Mutations in a minibinder against a putative Xre family DNA-binding protein

The target is a putative Xre family DNA-binding protein from Mycobacteriales.

Target sequence: MPAGKLDDYAPDRVKLIRERSGVSLREIAARCGVTVGTVRSWEAGRLTPSETNGVKLASALRVHVAEFTNTPRNQPTLRQMRQWLGWSGAVAADKAGIGVTPVYTAESYTSPIPERIQIALADAYGVNSDAIVAAWKRGQQRAFGDISQS

Starting binder sequence: SFSEEEKEKIAQFLFEEFQKKIGGGAKLDIDEATDFFFDNLEELAEKMRKHFKEQGASEALQNESAKEDAEELFNILLKEVEEKIAEQ

A model of the two together, with the target as the first chain:
Amino acid sequence: MPAGKLDDYAPDRVKLIRERSGVSLREIAARCGVTVGTVRSWEAGRLTPSETNGVKLASALRVHVAEFTNTPRNQPTLRQMRQWLGWSGAVAADKAGIGVTPVYTAESYTSPIPERIQIALADAYGVNSDAIVAAWKRGQQRAFGDISQS
Amino acid sequence: SFSEEEKEKIAQFLFEEFQKKIGGGAKLDIDEATDFFFDNLEELAEKMRKHFKEQGASEALQNESAKEDAEELFNILLKEVEEKIAEQ
């Protein structure tokens, strides 16, 4: 499975945070294990960081990964919950003790999450099931808001 | 993500395509490689899949998705270009 990309990514925020921090592009590149050109492309919005590189970038800049998105830190979608942990869908499935398909099915926002899956994800993500359901609903609204209302 | 062996094959492929674009004797430039990659990403993805299918390479190489793999493909290309610049 190919790596996912950070949802709702905001390259302008990354550039501002780096400039304020004084951390060089070269140091960020070294900490993330990427080229300087890759970091420049993240800041230009030509590339969106993967989940793992998003967390490495956040660590290098000493902020939370949500700061690189337009999403409030306390209002992630379900997919953002695992992305902000730096987890691919496969890693999330492994941590939750479930298959990868249930993780991606939940993140499609097309049907309610079965209770067994809610509990498994809640445990893996370190939250309660109510938070899983709320994040799912935010994901559904973001993906299908105008369409699902009709 | 790709194995180290797969990354070497990708690096060779992408660098050769870049060289075809700029001419074999041209000076290597990171900004040109960057523009080359993003201006041609869809075409490169199609050529890469065809190339590795013809060689019977791994399923990962035969089925790569430019949309989903762009970060890793770009990083591989730029590392190769940087190495070649250092050899000059």
């Amino acid at each position: 499975m190919p790596a996912g990309k950070l949802d709702d990514y905001a390259p302008d925020r990354v550039k501002l945070i780096r400039e304020r921090s004084g951390v060089s592009l070269r140091e960020i590149a070294a900490r993330c294990g990427v080229t300087v050109g890759t970091v420049r492309s993240w800041e230009a919005g030509r590339l969106t960081p993967s989940e793992t590189n998003g967390v490495k970038l956040a660590s290098a800049l000493r902020v939370h990964v949500a700061e690189f998105t337009n999403t409030p830190r306390n209002q992630p979608t379900l997919r953002q919950m695992r992305q902000w942990l730096g987890w691919s869908g496969a890693v999330a499935a492994d941590k939750a003790g479930i298959g990868v398909t249930p993780v991606y099915t939940a993140e499609s926002y097309t049907s309610p999450i079965p209770e067994r899956i809610q509990i498994a994800l809640a445990d893996a993500y370190g939250v309660n099931s109510d938070a899983i359901v709320a994040a799912w609903k935010r994901g559904q609204q973001r993906a299908f808001g105008d369409i699902s209302q009709s | 993500s790709f194995s180290e062996e797969e990354k070497e094959k990708i690096a060779q492929f992408l660098f050769e395509e870049f060289q075809k674009k700029i001419g074999g004797g041209a000076k290597l430039d990171i900004d040109e490689a960057t523009d080359f990659f993003f201006d041609n990403l869809e075409e490169l993805a199609e050529k890469m899949r065809k190339h590795f299918k013809e060689q019977g390479a791994s399923e990962a190489l035969q089925n790569e998705s430019a949309k989903e793999d762009a970060e890793e493909l770009f990083n591989i290309l730029l590392k190769e270009v940087e190495e070649k610049i250092a050899e000059q």

All structures and outcomes here are computed predictions, and none has been tested in the laboratory.

1. The starting binder is the first reference, and this candidate has phenylalanine in place of its Glu68, a fourth-helix residue that rests against target Pro2. The mutation is predicted to destabilize the complex. The ring finds no steady partner, binder Lys67 loses its backbone hydrogen bond to target Lys5, and binder Asp69 forms a salt bridge with that lysine instead. The new pairing apparently does not make up for the losses.

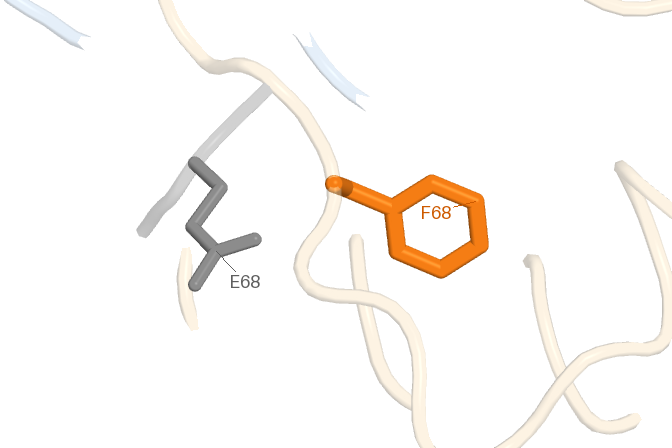
Phenylalanine in place of binder Glu68, with the old side chain gray and the new one orange; target residues, blue in other close-ups, are too distant to be drawn. In every panel, a dashed line is a polar contact in that particular model; a bond that most other predictions lack is treated as absent in the text.

2. This candidate has aspartate in place of Phe38, on the binder's second helix, and asparagine in place of Phe74, on its fourth. Phe38 lies against target Ser41, Arg46 and Leu47, while Phe74 covers target Gly37, Thr38 and Leu47. Together the mutations are predicted to destabilize the complex greatly, leaving no reliable binding arrangement. Small polar groups probably cannot replace the aromatic packing around target Leu47, although the two effects cannot be separated.

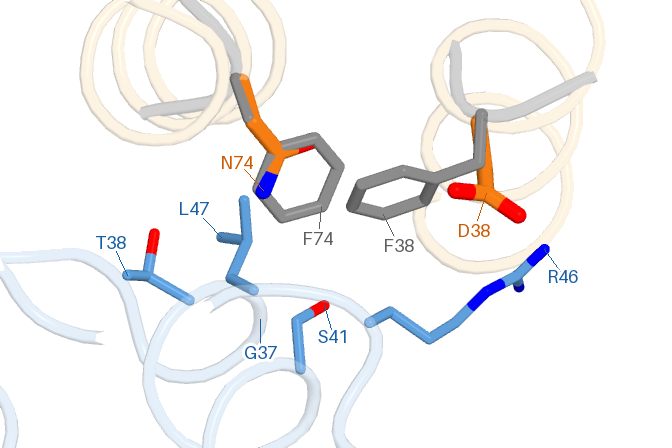
Aspartate in place of binder Phe38 and asparagine in place of Phe74, with target Gly37, Thr38, Ser41, Arg46 and Leu47.

3. The binder's fourth helix takes glutamate in place of Lys67, whose backbone bonds to target Lys5, and arginine in place of Asn75. That asparagine touches target Val34 and hydrogen-bonds to target Thr38 and to both the side chain and backbone of Thr35. A large destabilization is predicted, and the binder's position becomes uncertain. Arginine may be too long for these close bonds, but the charge reversal at 67 could also contribute.

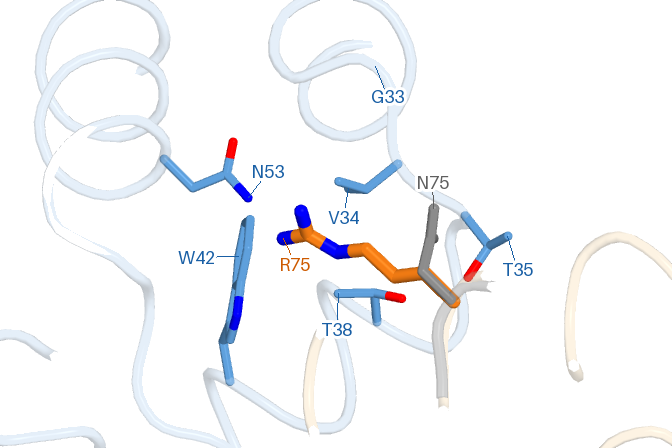
Arginine in place of binder Asn75, with target Val34, Thr35, Thr38, Trp42 and Asn53.

4. Glutamine in place of Glu71 accompanies serine in place of Lys79, both on the binder's fourth helix. Glu71 hydrogen-bonds to target Trp42, Ser50 and Asn53, with target Leu47 and Pro49 alongside; Lys79 leans on target Thr35. The pair is predicted to destabilize the complex severely, and no dependable contacts can be assigned. Glutamine keeps glutamate's shape but is neutral, so weaker hydrogen bonding is a plausible cause, though the serine's share is unknown.

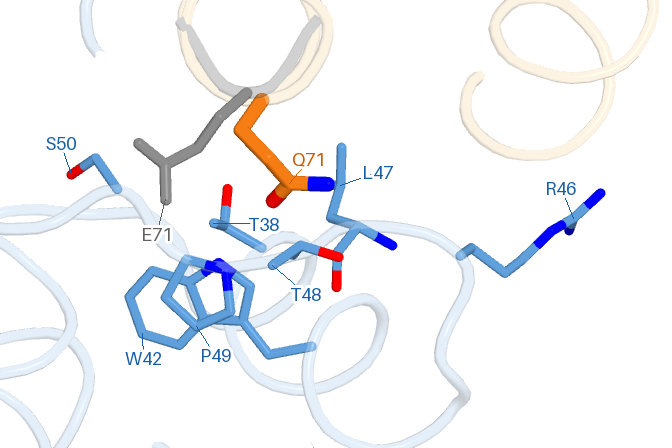
Glutamine in place of binder Glu71, with target Trp42, Leu47, Pro49 and Ser50.

5. Here the binder has tryptophan in place of Phe38, which meets target Ser41, Arg46 and Leu47, and serine in place of Asn75, which bonds to target Thr35 and Thr38. The prediction is a much less stable complex, with no well-defined fit. The larger ring may crowd its neighbors, serine may be too short to reach both threonines, or both.

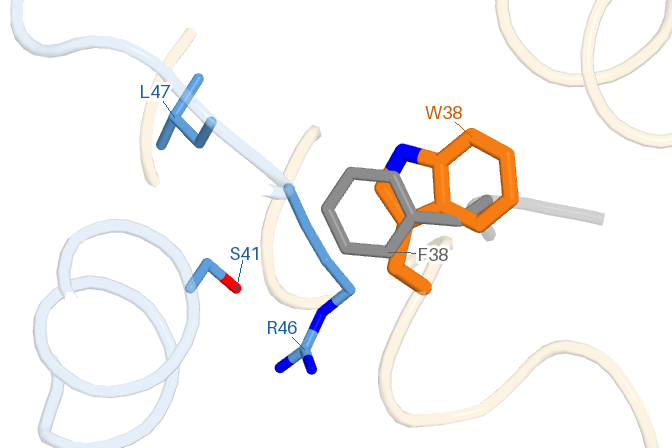
Tryptophan in place of binder Phe38, with target Ser41, Arg46 and Leu47.

6. This candidate has glutamate in place of Leu78, which extends from the binder's fourth helix onto target Thr35 and Gly37. The mutation is predicted to destabilize the complex greatly, and the binder cannot be placed with confidence. A likely reason is that a carboxylate here would have to shed water without a positive partner to compensate.

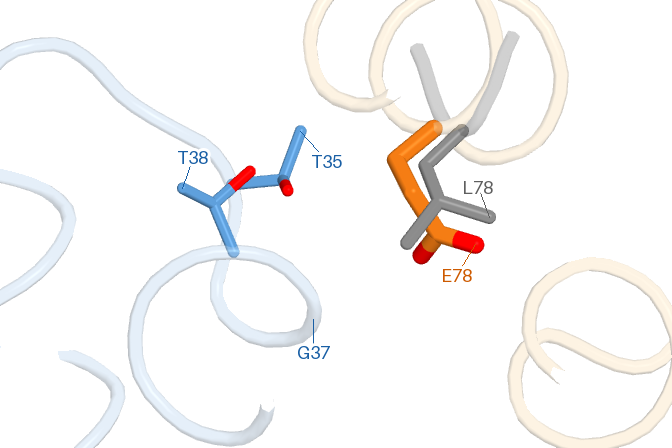
Glutamate in place of binder Leu78, with target Thr35, Gly37 and Thr38.

7. Tryptophan in place of binder Phe38, the ring against target Ser41, Arg46 and Leu47, now appears alone. It is predicted to destabilize the complex strongly, with no trustworthy arrangement remaining. This patch seems sensitive to ring size and shape. The tryptophan could therefore account for candidate 5, leaving the effect of serine at 75 unresolved.

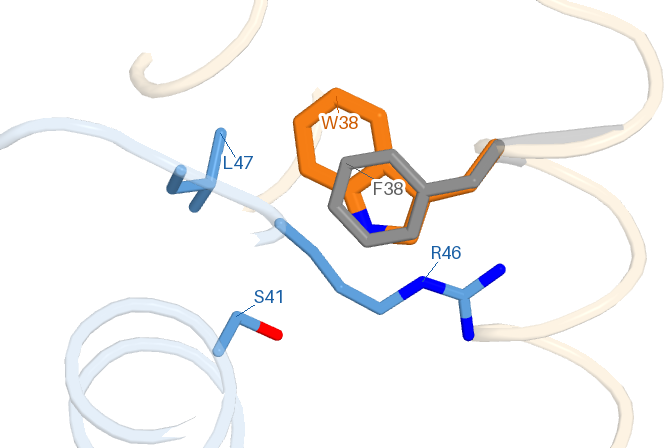
Tryptophan alone in place of binder Phe38, beside target Ser41, Arg46 and Leu47.

8. Isoleucine stands in place of binder Asn75, the hydrogen-bond partner of target Thr35 and Thr38. The predicted complex is far less stable and its geometry unclear. Isoleucine is similar in size but has a nonpolar side chain, which suggests that filling the space is insufficient when the target's hydroxyls and backbone need partners.

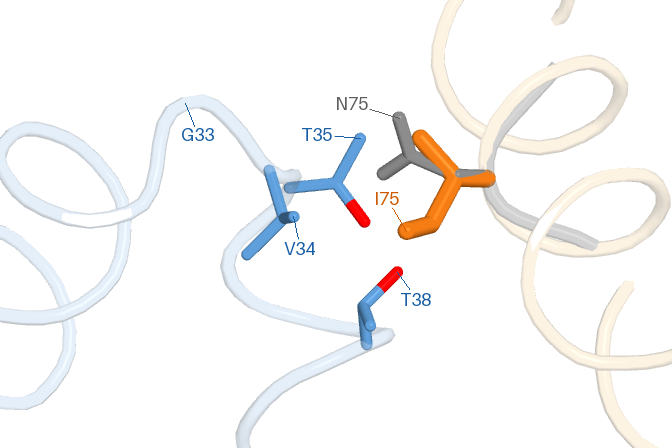
Isoleucine in place of binder Asn75, with target Gly33, Val34, Thr35 and Thr38.

9. With lysine in place of Asn75, the binder again changes opposite target Val34, Thr35 and Thr38. This too is predicted to destabilize the complex greatly and leaves the docking uncertain. Lysine is polar, but its long side chain only donates hydrogen bonds. The site appears to suit a compact amide that can both donate and accept.

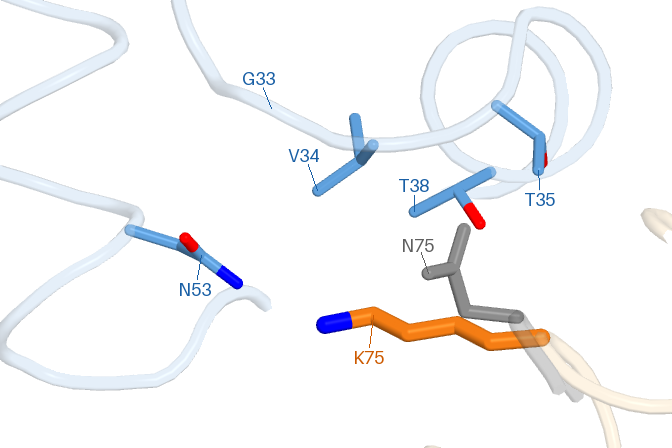
Lysine in place of binder Asn75, with target Val34, Thr35, Thr38 and Asn53.

10. This candidate carries isoleucine in place of Glu71, whose carboxylate bonds to the side chains of target Trp42, Ser50 and Asn53 and to the Ser50 backbone. A large loss of stability is predicted, without a credible new interface. A hydrocarbon cannot accept these bonds, so, as candidate 4 also suggests, this cluster of donors probably needs a charged acceptor.

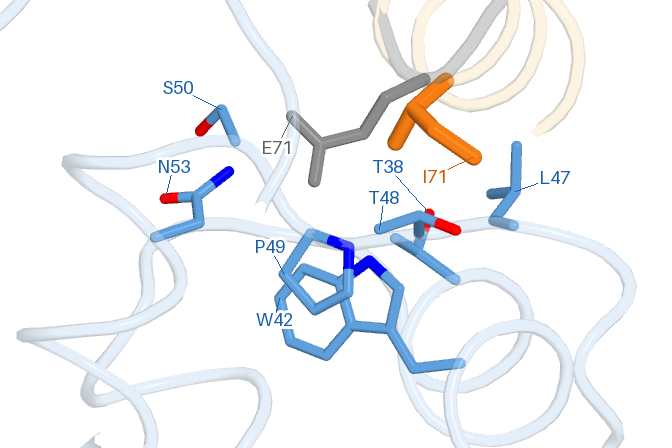
Isoleucine in place of binder Glu71, with target Trp42, Pro49, Ser50 and Asn53.

11. The binder takes threonine in place of Leu78, the neighbor of target Thr35 and Gly37. The mutation is predicted to stabilize the complex, and this candidate becomes the reference. Thr78 no longer touches Gly37 but stays against Thr35 and adds a hydrogen bond to it. Binder Glu71 loses its packing with target Leu47, as does binder Lys79 with target Thr35. The new bond probably outweighs these losses, and unlike glutamate, threonine brings no charge to bury.

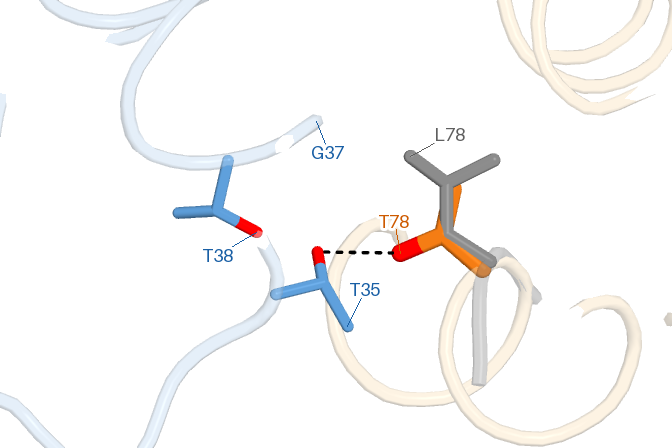
Threonine in place of binder Leu78, with target Thr35, Gly37 and Thr38.

12. The new reference receives tryptophan in place of Asp69, a fourth-helix residue with no lasting target contact. Predicted stability is essentially unchanged, and the mutation is not kept. The indole does settle against target Met1 and Pro2, but chain ends are often mobile, so packing there may be worth little.

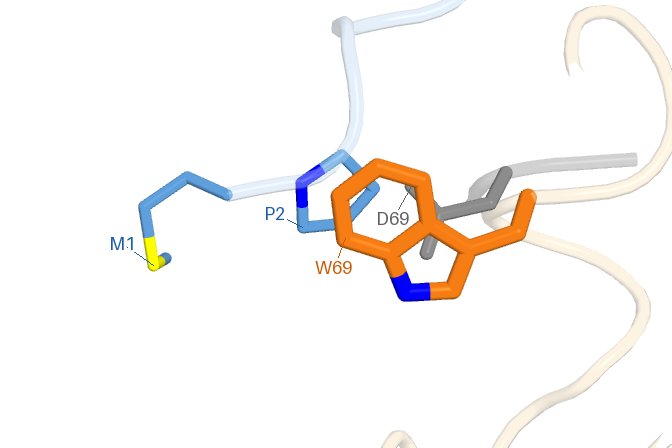
Tryptophan in place of binder Asp69, with target Met1 and Pro2.

13. This candidate combines isoleucine in place of Glu64, a binder loop residue with no steady target partner, and aspartate in place of Glu82, which reaches target Thr35 from the fourth helix. The pair is predicted to stabilize the complex, and both join Thr78 in the reference. Ile64 makes no consistent contact either, and the shorter Asp82 only grazes Thr35. The contacts do not explain the gain, and neither mutation can be credited alone.

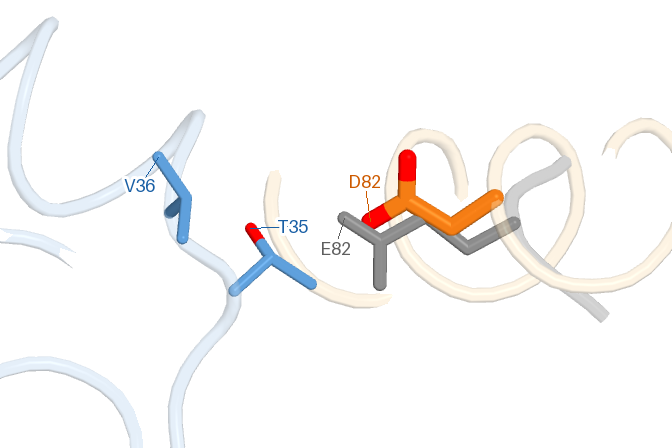
Aspartate in place of binder Glu82, with target Thr35 and Val36.

14. Lysine in place of Glu32 reverses a charge on the binder's second helix, at a position with no sustained target contact. The complex is predicted to be about as stable as before, so the reference stands. The lysine also fails to engage the target, which probably explains the indifference.

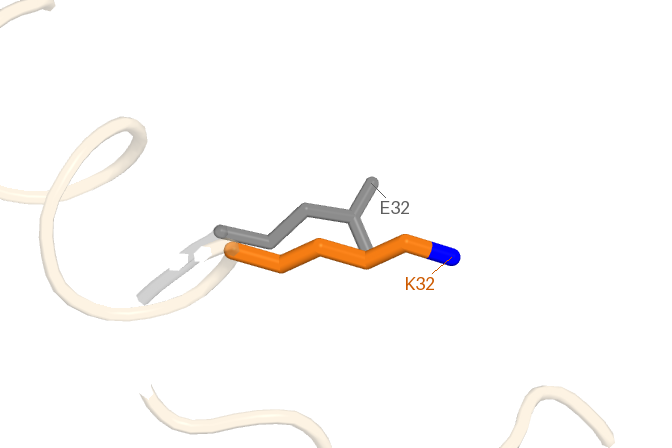
Lysine in place of binder Glu32, with no target residue near enough to be drawn.

15. Next comes histidine in place of binder Glu68, which lies against target Pro2. No appreciable change in stability is predicted, and glutamate stays. Histidine preserves the proline contact that phenylalanine lost, suggesting that the position accommodates a polar side chain without requiring a negative charge.

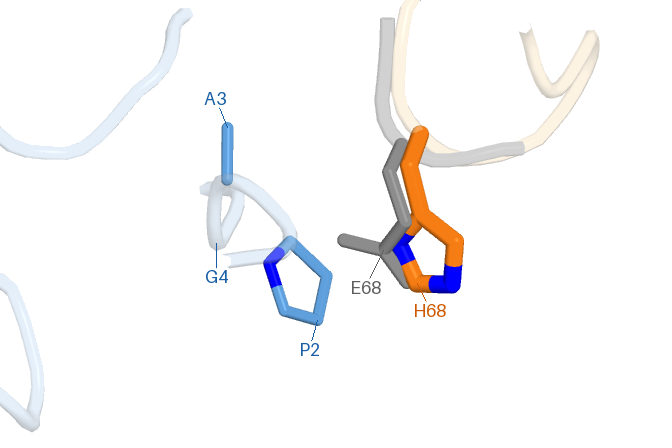
Histidine in place of binder Glu68, with target Pro2, Ala3 and Gly4.

16. The binder has asparagine in place of Thr34, a second-helix residue that brushes target Ser41 and Arg46, and leucine in place of Asn75, which bonds to target Thr35 and Thr38. These mutations are predicted to destabilize the complex greatly, leaving its arrangement unresolved, and neither is kept. Given candidates 8 and 9, losing the amide at 75 is the likelier cause, although neither mutation is tested alone.

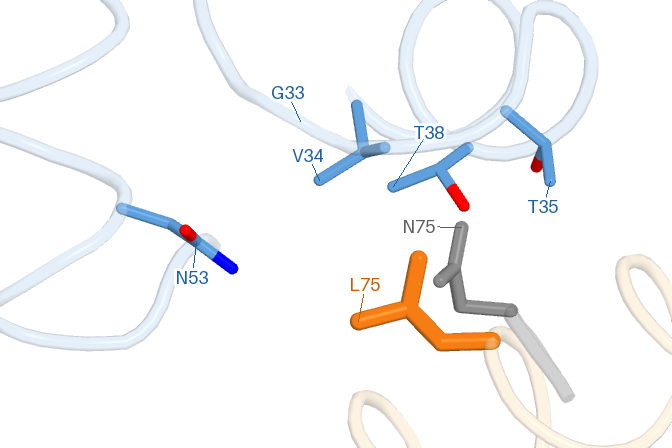
Leucine in place of binder Asn75, with target Val34, Thr35, Thr38 and Asn53.

The best design overall is candidate 13, with isoleucine in place of Glu64, threonine in place of Leu78 and aspartate in place of Glu82. Its complex is modelled with confidence and predicted to be far more stable than the starting one.

Final binder sequence: SFSEEEKEKIAQFLFEEFQKKIGGGAKLDIDEATDFFFDNLEELAEKMRKHFKEQGASEALQNISAKEDAEELFNILTKEVDEKIAEQ

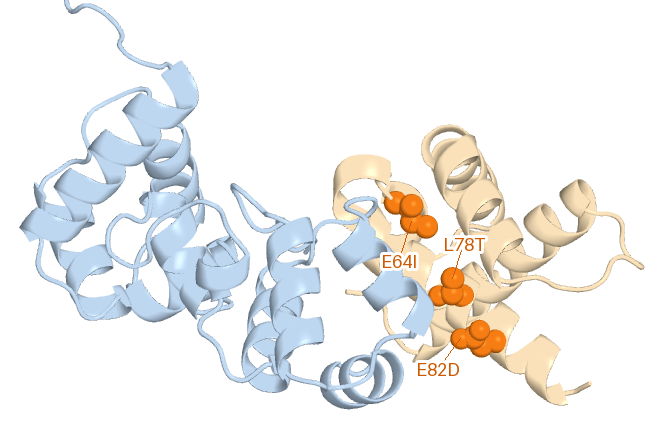
The final complex, with the target pale blue, the binder pale orange and the side chains that differ from the start as orange spheres.

The predictions favor a binder whose fourth helix offers closely matched polar groups: a carboxylate at 71 for target Trp42, Ser50 and Asn53, a short amide at 75 for target Thr35 and Thr38, and a small hydroxyl-bearing residue at 78 for target Thr35. Binder phenylalanines at 38 and 74 supply the packing around target Leu47, though 74 is never varied alone. Binder Asp35 adds a salt bridge to target Arg46 whose importance is untested.

The predictions disfavor nonpolar or long basic side chains at binder position 75, loss of the carboxylate at 71, tryptophan at 38, glutamate at 78 and phenylalanine at 68. Extra packing against the target's amino terminus brings no evident benefit.